Client: An arginine in a loop of my target, an oxidoreductase from Pseudomonadota, reaches out to the backbone of my 72-residue minibinder. I want to understand the interface around it.

The target sequence is: MSCLPDGGRIINLSLGFATRPAPVAAMYSMAKASINTLTHALALELGPRRITVNAVAPGWTRTDMNAAVRENAQLVQAIEADTAPGRFGEPEDIASVVAFLASEEGRWVTGQVVEASGGHKL

The starting binder is: QEVPYFELDDDRLLLVVWRKRDGKIRIATLNEKVAGVTEIFYRDRLILVIVQTFDGDIYVFSRDGDRFRRVQ

Predicted complex (target, then binder):
């Protein structure tokens, strides 16, 4: 398969409530569970090809998709209070995790679902 | 370290993008139809993007030079 070279990286972005104002909860939960299971299974299958397979689950991150949510001061305060650093994530907070997993430095991390969420609702 | 930008029918499909060279990042905004995005990297370069929607559609984009083209 020419689009999946040996030594490559597969990174799944697990989108959800924290990144959009009103996802369909049941389908989101099923999709998230499926991504977790697939991540584990593919990591085992592709490991011999030196391909790592991971998922990143972002938390509340300042994006265009939640701009309307961020105009609601009450909702912003609630989200920040439920996040350990007390703030929304920035795109760079997520991008750094993806970049690490995609790099040679991430070669020993596989089969993992990494919550890059600032500890939201732990 | 390119900023991929894709259009999907009349909806814009935007990807989260990273530009580490200058430290600035531009997030591609995903519309409400998108359930998940799979990114495939080789040698620190994004080479393939697979988008799955909540209604079961799958879109595949592969790198073509400095841009991405829909191949599925």
């Amino acid at each position: 398969m020419s689009c999946l070279p040996d030594g490559g990286r597969i990174i799944n972005l697990s989108l959800g409530f924290a990144t959009r104002p009103a996802p369909v909860a049941a389908m989101y939960s099923m999709a998230k569970a499926s991504i977790n299971t697939l991540t584990h299974a593919l990591a085992l299958e592709l490991g011999p090809r030196r391909i790592t397979v991971n998922a990143v689950a972002p938390g509340w991150t300042r994006t265009d998709m939640n701009a309307a949510v961020r105009e609601n001061a009450q909702l912003v305060q609630a989200i920040e209070a439920d996040t350990a650093p007390g703030r929304f994530g920035e795109p760079e907070d997520i991008a750094s995790v993806v970049a690490f997993l995609a790099s040679e430095e991430g070669r020993w991390v596989t089969g993992q679902v990494v919550e890059a969420s600032g500890g939201h609702k732990l | 370290q390119e900023v991929p930008y894709f259009e999907l029918d009349d909806d814009r499909l935007l990807l989260v993008v990273w530009r580490k060279r200058d430290g600035k990042i531009r997030i591609a905004t995903l519309n409400e139809k998108v359930a998940g995005v799979t990114e495939i990297f080789y040698r620190d370069r994004l080479i393939l993007v697979i988008v799955q929607t909540f209604d079961g559609d799958i879109y595949v984009f592969s790198r073509d030079g400095d841009r991405f083209r829909r191949v599925q």

Consultant: Every structure and every effect on binding here comes from computation, not experiment. That arginine is the target's Arg20. In the starting model, the binder's fourth strand pairs with the target strand bearing Arg9, Ile11 and Leu13, while binder Trp18 and Ile25 lean on the target helix around Ala95. Each trial mutates the binder and is compared with the parent sequence, meaning the best design so far.

Client: What does Tyr42→His do to binding?

Consultant: It leaves predicted binding about unchanged. On the fourth strand, histidine rests against target Pro5 as tyrosine does, so either ring seems to serve. The binder settles a little differently, and its Phe54 leaves target Met27. The parent sequence stays.

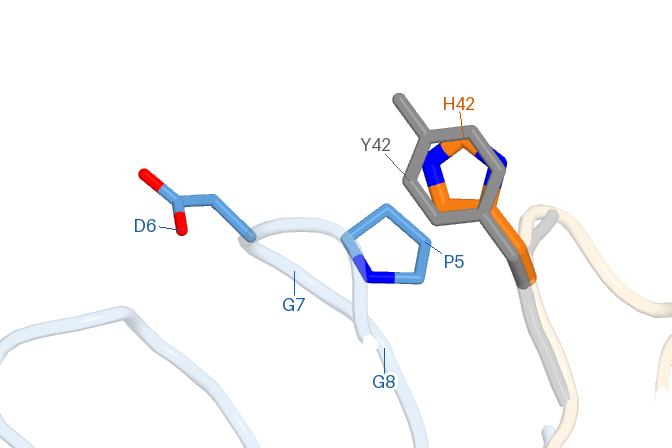
Tyr42→His beside target Pro5, Asp6, Gly7 and Gly8, with the old side chain in gray, the new one in orange and target residues in blue. Each close-up shows one of several predicted models, with close polar atoms joined by dashes; the text goes by what most predictions agree on, which may be fewer bonds.

Client: Is the effect of Phe41→Glu positive, negative or null?

Consultant: Strongly negative in the prediction, so it is dropped. Phe41 makes a backbone hydrogen bond with target Arg9 and lays its ring against that residue, Ile11, Val98 and Ala102. The variant has no reliable bound model. A carboxylate is probably a poor occupant of this largely hydrophobic patch.

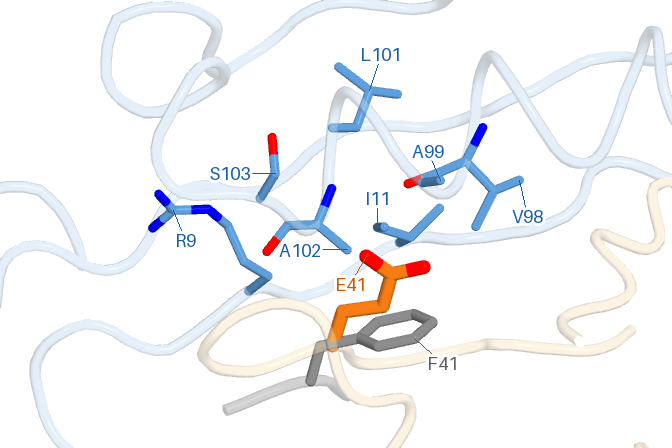
Phe41→Glu, overlaid on the earlier pose, among target Arg9, Ile11, Val98 and Ala102.

Client: Would the Glu39→Lys variant lose its grip?

Consultant: Yes, its predicted grip loosens, and Glu39 stays. This fourth-strand residue pairs through its backbone with target Ile11, whereas the lysine variant cannot be placed with confidence. The contacts do not explain why one charge fares worse than the other.

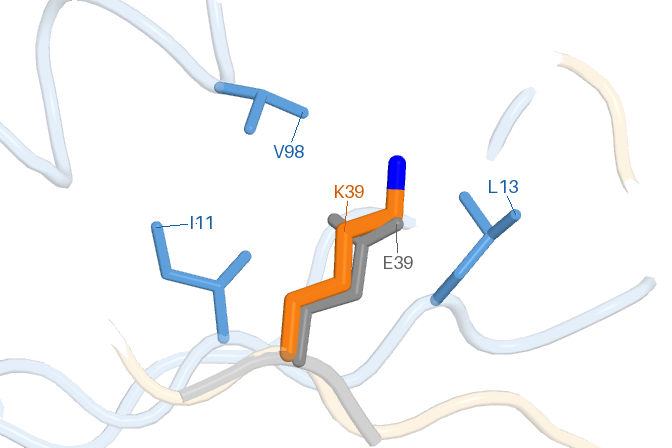
Glu39→Lys near target Ile11, Leu13 and Val98.

Client: My colleague thinks Trp18→Val binds more poorly than the parent sequence. Is that true?

Consultant: No, predicted binding is comparable, and the parent sequence stands. Tryptophan on the second strand touches target Ala95, while valine finds no lasting partner. Binder contacts with target Thr63, Arg20 and Met27 also lapse. The large ring apparently contributes little.

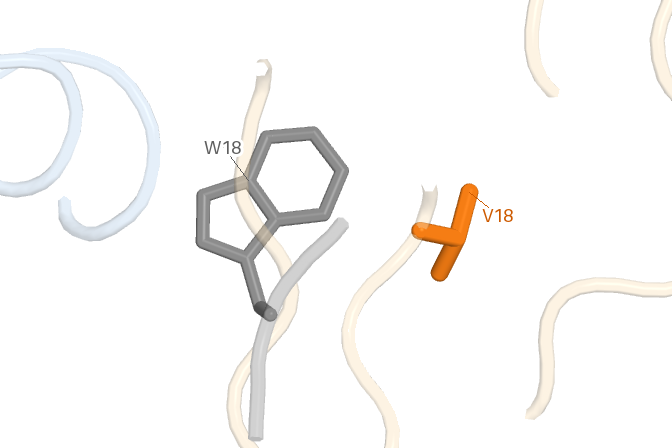
Trp18→Val, with the old binder overlaid on the new pose and no target residue near enough to draw.

Client: Does Ile25→Arg/Val37→Phe reduce affinity?

Consultant: Yes, predicted affinity falls sharply, and neither mutation is kept. Ile25, on the third strand, lies against target Pro91, Glu92 and Ala95. Val37 meets target Leu13 through both backbone and side chain. No dependable complex emerges for the variant. Lost hydrophobic packing or a crowded strand pairing could be responsible, but this trial cannot separate them.

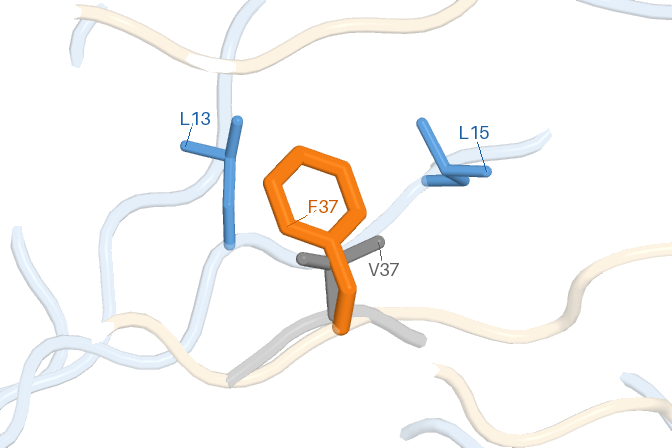
Val37→Phe beside target Leu13 and Leu15.

Client: Is binding lower or higher after Trp18→Glu?

Consultant: Neither; it is computed to be essentially the same, so the parent sequence remains. Glutamate gives up the contact with target Ala95. The binder repositions, bringing its Val16 onto target Val98 and its Ile27 off target Thr63. With both valine and glutamate tolerated, position 18 looks permissive.

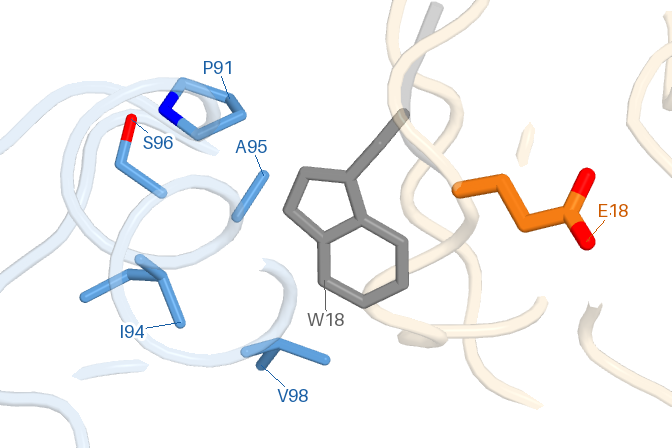
Trp18→Glu near target Pro91, Ile94, Ala95 and Val98.

Client: Explain what Leu48→Trp does to binding.

Consultant: Predicted binding hardly changes, and the mutation is not adopted. Leucine on the fifth strand only grazes target Cys3, while the larger tryptophan sits against it. As the binder moves, its first strand reaches target Ala95 and Met65, but its Glu7 nears the similarly charged target Asp64. Contacts with target Thr63, Pro91 and Arg20 are lost, so gains and losses may cancel.

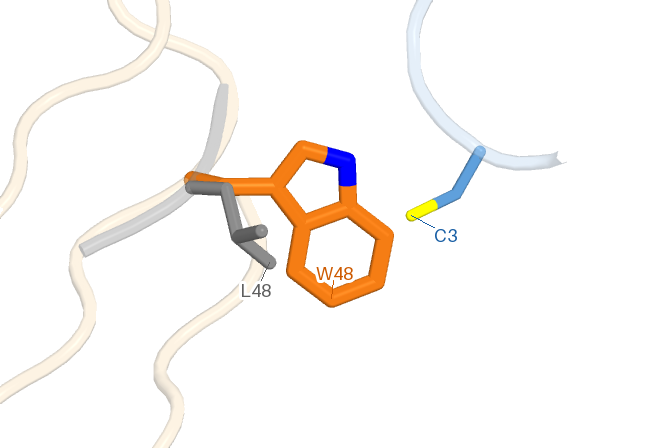
Leu48→Trp beside target Cys3.

Client: Is Lys20→Leu positive, negative or null for affinity?

Consultant: Null, by prediction, so Lys20 stays. This loop lysine brushes target Ser96 and Ala99, and leucine settles on target Ala95 instead. A small hydrophobic contact here seems to add little.

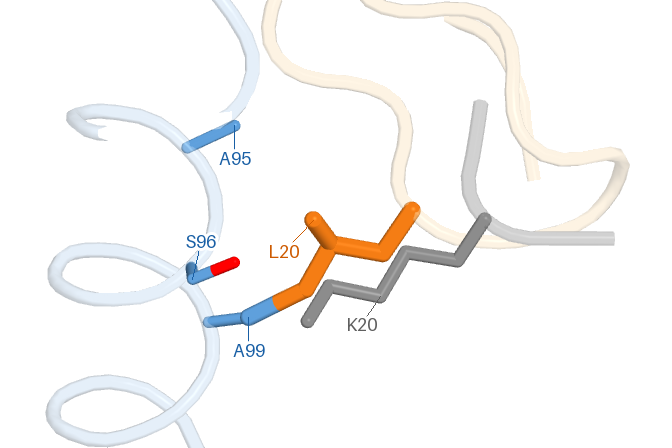
Lys20→Leu near target Ala95, Ser96 and Ala99.

Client: Would Phe54→Ile weaken the binder's grip?

Consultant: Yes, the modelled grip loosens, and phenylalanine is retained. Phe54 reaches from a loop to target Met27, and the isoleucine variant has no trustworthy placement. Aromatic rings often suit methionine, but that contact lapses harmlessly in other trials, so it is an incomplete explanation.

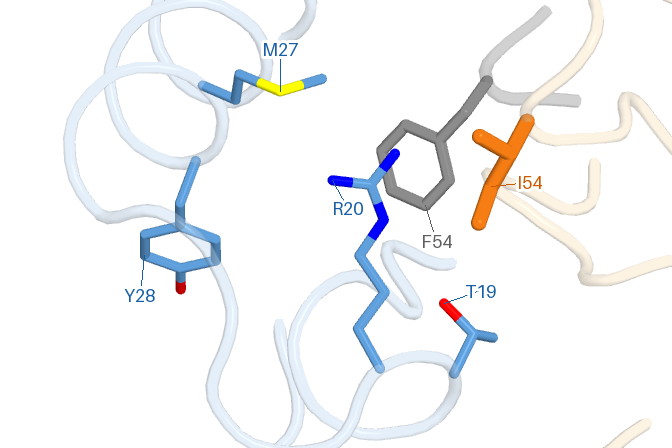
Phe54→Ile near target Thr19, Arg20, Met27 and Tyr28.

Client: Is my colleague right that Thr29→Trp binds worse than the parent sequence?

Consultant: No, the two are predicted to bind similarly, and Thr29 stays. Threonine on the third strand has no consistent partner. Tryptophan reaches target Asp64, while binder Val34 loses its backbone hydrogen bond to target Arg20. A ring against a charged loop residue probably offers little.

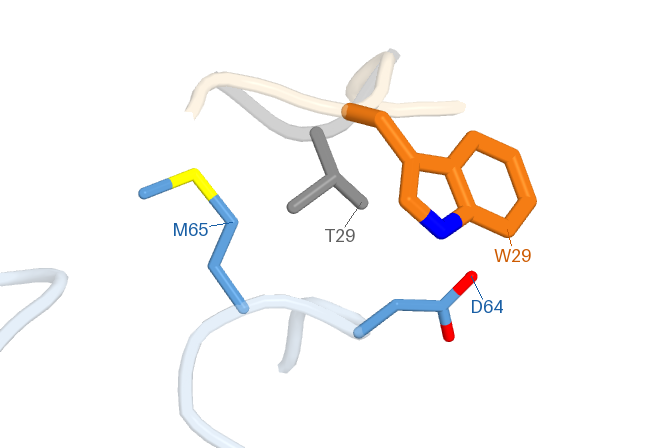
Thr29→Trp beside target Asp64 and Met65.

Client: Does Ile25→Asn lower affinity?

Consultant: Yes, affinity is expected to decrease, so it is set aside. Isoleucine covers target Pro91, Glu92 and Ala95, and with asparagine the bound arrangement becomes uncertain. Together with the earlier arginine-containing variant, this suggests that position 25 prefers a nonpolar side chain, whether for the interface or for the binder's own fold.

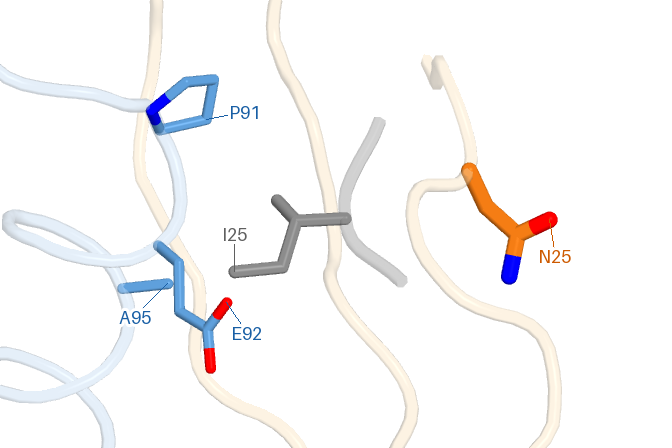
Ile25→Asn, overlaid on the earlier pose, near target Pro91, Glu92 and Ala95.

Client: Where does Asn31→Leu leave binding, lower or higher?

Consultant: Lower, in the computation, and the parent sequence holds. This loop asparagine only skims target Arg20 and Met65, yet the leucine variant yields no convincing complex. Such faint contacts do not explain the loss; asparagine may help shape the loop.

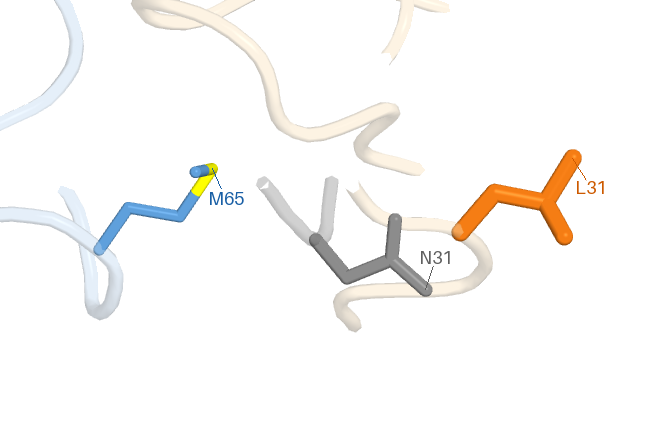
Asn31→Leu, overlaid on the earlier pose, near target Met65.

Client: How does Glu39→Leu affect binding?

Consultant: It enhances predicted binding, and this variant becomes the parent sequence. Leucine preserves the backbone pairing with target Ile11 and adds side-chain contact with target Leu13. The binder readjusts, and its Ile27 leaves target Thr63 and Pro91. The hydrophobic surroundings plausibly suit leucine better than either glutamate or lysine.

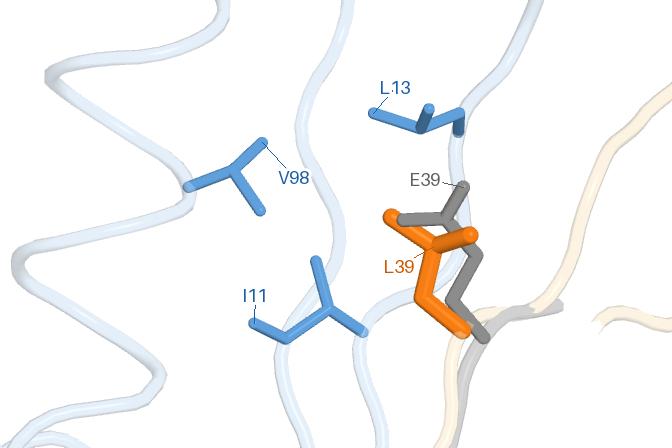
Glu39→Leu near target Ile11, Leu13 and Val98.

Client: Is the effect of Pro4→Val/Phe6→Tyr/Asp10→Glu positive, negative or null?

Consultant: Strongly positive in the prediction, and all three are carried forward. None of the old residues touches the target consistently. On the first strand, Val4 now grazes target Leu13 and Leu15. Tyr6 lies against target Leu15 and Met65 and hydrogen-bonds to the Leu15 backbone. Glu10, in a loop, stays clear. Binder Gln1, Val3 and Tyr5 also gain contacts with target Ala95, Ile94 and Thr63, respectively.

Removing proline may regularize the strand, and tyrosine's hydroxyl may anchor it, but no single mutation can take the credit.

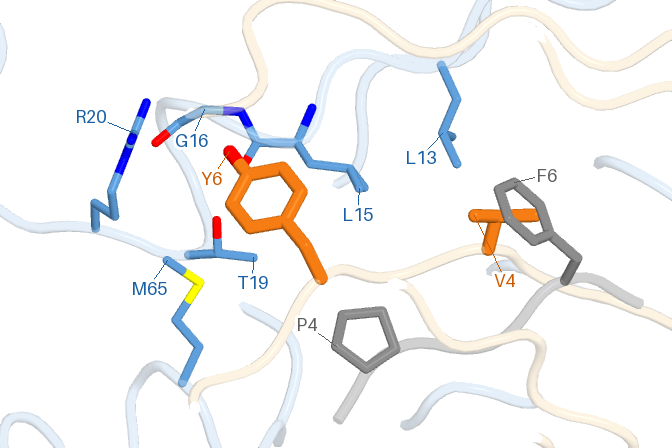
Phe6→Tyr and Pro4→Val, with the old binder overlaid on the new pose, near target Leu13, Leu15, Arg20 and Met65.

Client: Would the binder lose grip with Lys20→Val?

Consultant: Yes, its grip is predicted to loosen, so lysine stays. In the current parent sequence, Lys20 forms a salt bridge with target Glu92, while valine makes no lasting contact. Binder Val34 gains target Leu15, but contacts with target Pro91, Ile94 and Ala95 slip away. Losing the charge pair probably matters. Leucine was tolerated here in a design that lacked that bridge.

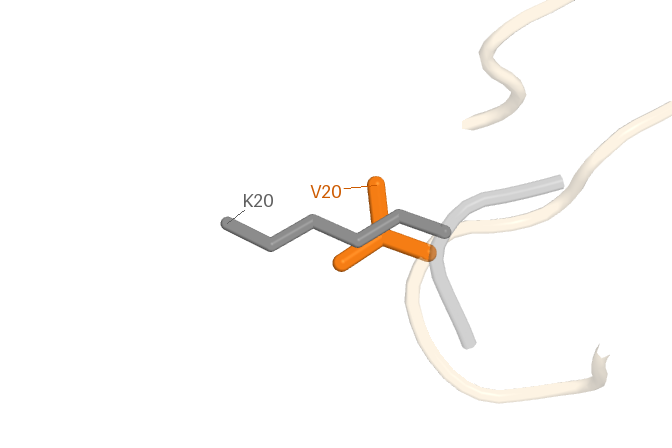
Lys20→Val, with the old binder overlaid on the new pose and no target residue within drawing range.

Client: My colleague expects Gln1→Glu/Val3→Ile/Lys24→Leu to bind more poorly than the parent sequence. Do you agree?

Consultant: The prediction agrees with your colleague, and none is kept. Glu1 loses glutamine's contact with target Ala95. Ile3 keeps target Ala95 but loses target Ile94. Leu24, on the third strand, gives up lysine's salt bridge to target Asp64. New contacts with target Leu13, Thr63 and Tyr28 come with losses at target Met65 and Glu92. The missing bridge is a plausible cause, though it is not isolated.

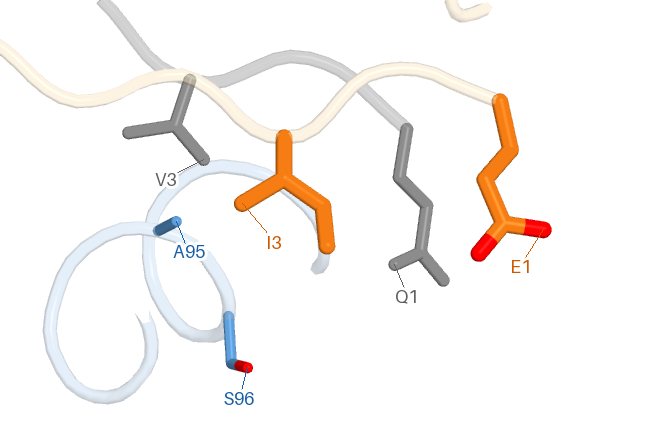
Val3→Ile and Gln1→Glu, with the old binder overlaid on the new pose, near target Ala95 and Ser96.

Client: Does Tyr6→Phe/Lys33→His reduce affinity?

Consultant: Yes, computed affinity decreases, so the parent sequence is unchanged. Phenylalanine still meets target Leu15 and Met65 but lacks the hydrogen bond to the Leu15 backbone. Histidine, in a loop, removes a positive charge near target Arg20 and touches target Pro23. Binder Phe54 gains target Tyr28, while binder Lys20 loses packing against target Glu92. Since relieving repulsion should help, the lost hydroxyl is the likelier cause, but the histidine cannot be ruled out.

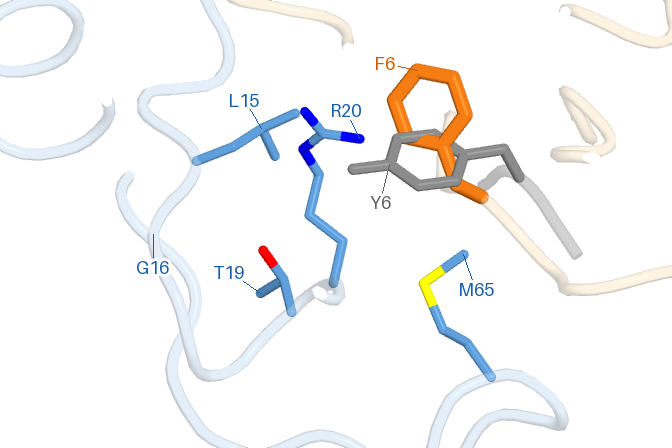
Tyr6→Phe near target Leu15, Gly16, Arg20 and Met65.

Client: Is binding lower or higher after Gln1→Pro/Val3→Arg?

Consultant: Higher, as modelled, and both are kept. Glutamine touches target Ala95, whereas Pro1 rests on target Ala99, Ala102 and Ser103. Valine touches target Ile94 and Ala95, whereas Arg3 lies along target Ala95 and Ala99, hydrogen-bonds to target Ser96 and forms a salt bridge with target Glu92.

The binder reseats: its Tyr5 trades target Thr63 for Glu92 and Ala95, and its Tyr6 trades target Leu15 and Met65 for Leu13. Arginine's long stem and charged tip seem to suit this helix, though the two mutations share the credit.

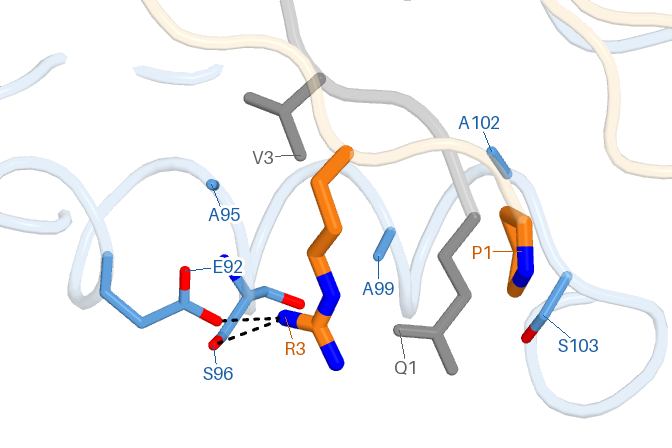
Val3→Arg and Gln1→Pro, with the old binder overlaid on the new pose, near target Glu92, Ala95, Ser96, Ala99, Ala102 and Ser103.

Client: Which design is best overall?

Consultant: The one carrying Gln1→Pro/Val3→Arg/Pro4→Val/Phe6→Tyr/Asp10→Glu/Glu39→Leu. It is predicted to bind far better than the start, with a confidently modelled interface.

Its sequence is: PERVYYELDEDRLLLVVWRKRDGKIRIATLNEKVAGVTLIFYRDRLILVIVQTFDGDIYVFSRDGDRFRRVQ

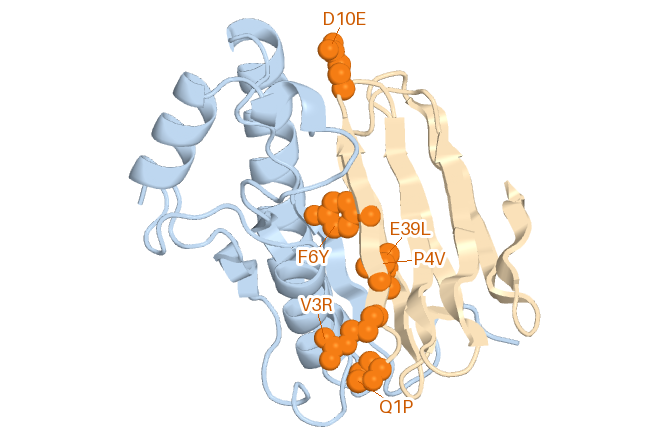
The whole final complex, with the target in pale blue, the binder in pale orange and side chains that differ from the start as orange spheres.

Client: So what does this target want from a binder?

Consultant: The predictions favor a strand paired with target Arg9 through Leu13 and bearing hydrophobic side chains: binder Val37, Leu39 and especially Phe41, whose ring covers target Ile11, Val98 and Ala102.

They also favor an engaged first strand. Binder Pro1, Arg3 and Tyr5 cover the helical face from target Pro91 to Ser103, combining nonpolar surface with polar partners for target Glu92. Binder Tyr6 and Leu8 meet target Leu13 and Leu15, and binder Glu7 hydrogen-bonds to the backbone of target Asp64 and Met65. Further out, the predictions prefer the aromatic binder Phe54 against target Met27, Tyr28 and Ala31.

In the binder, they disfavor charge at positions 39 and 41, a polar residue at 25, leucine for Asn31, and removing a lysine that pairs with a target carboxylate. Extra bulk at positions 29 and 48 brings no predicted gain.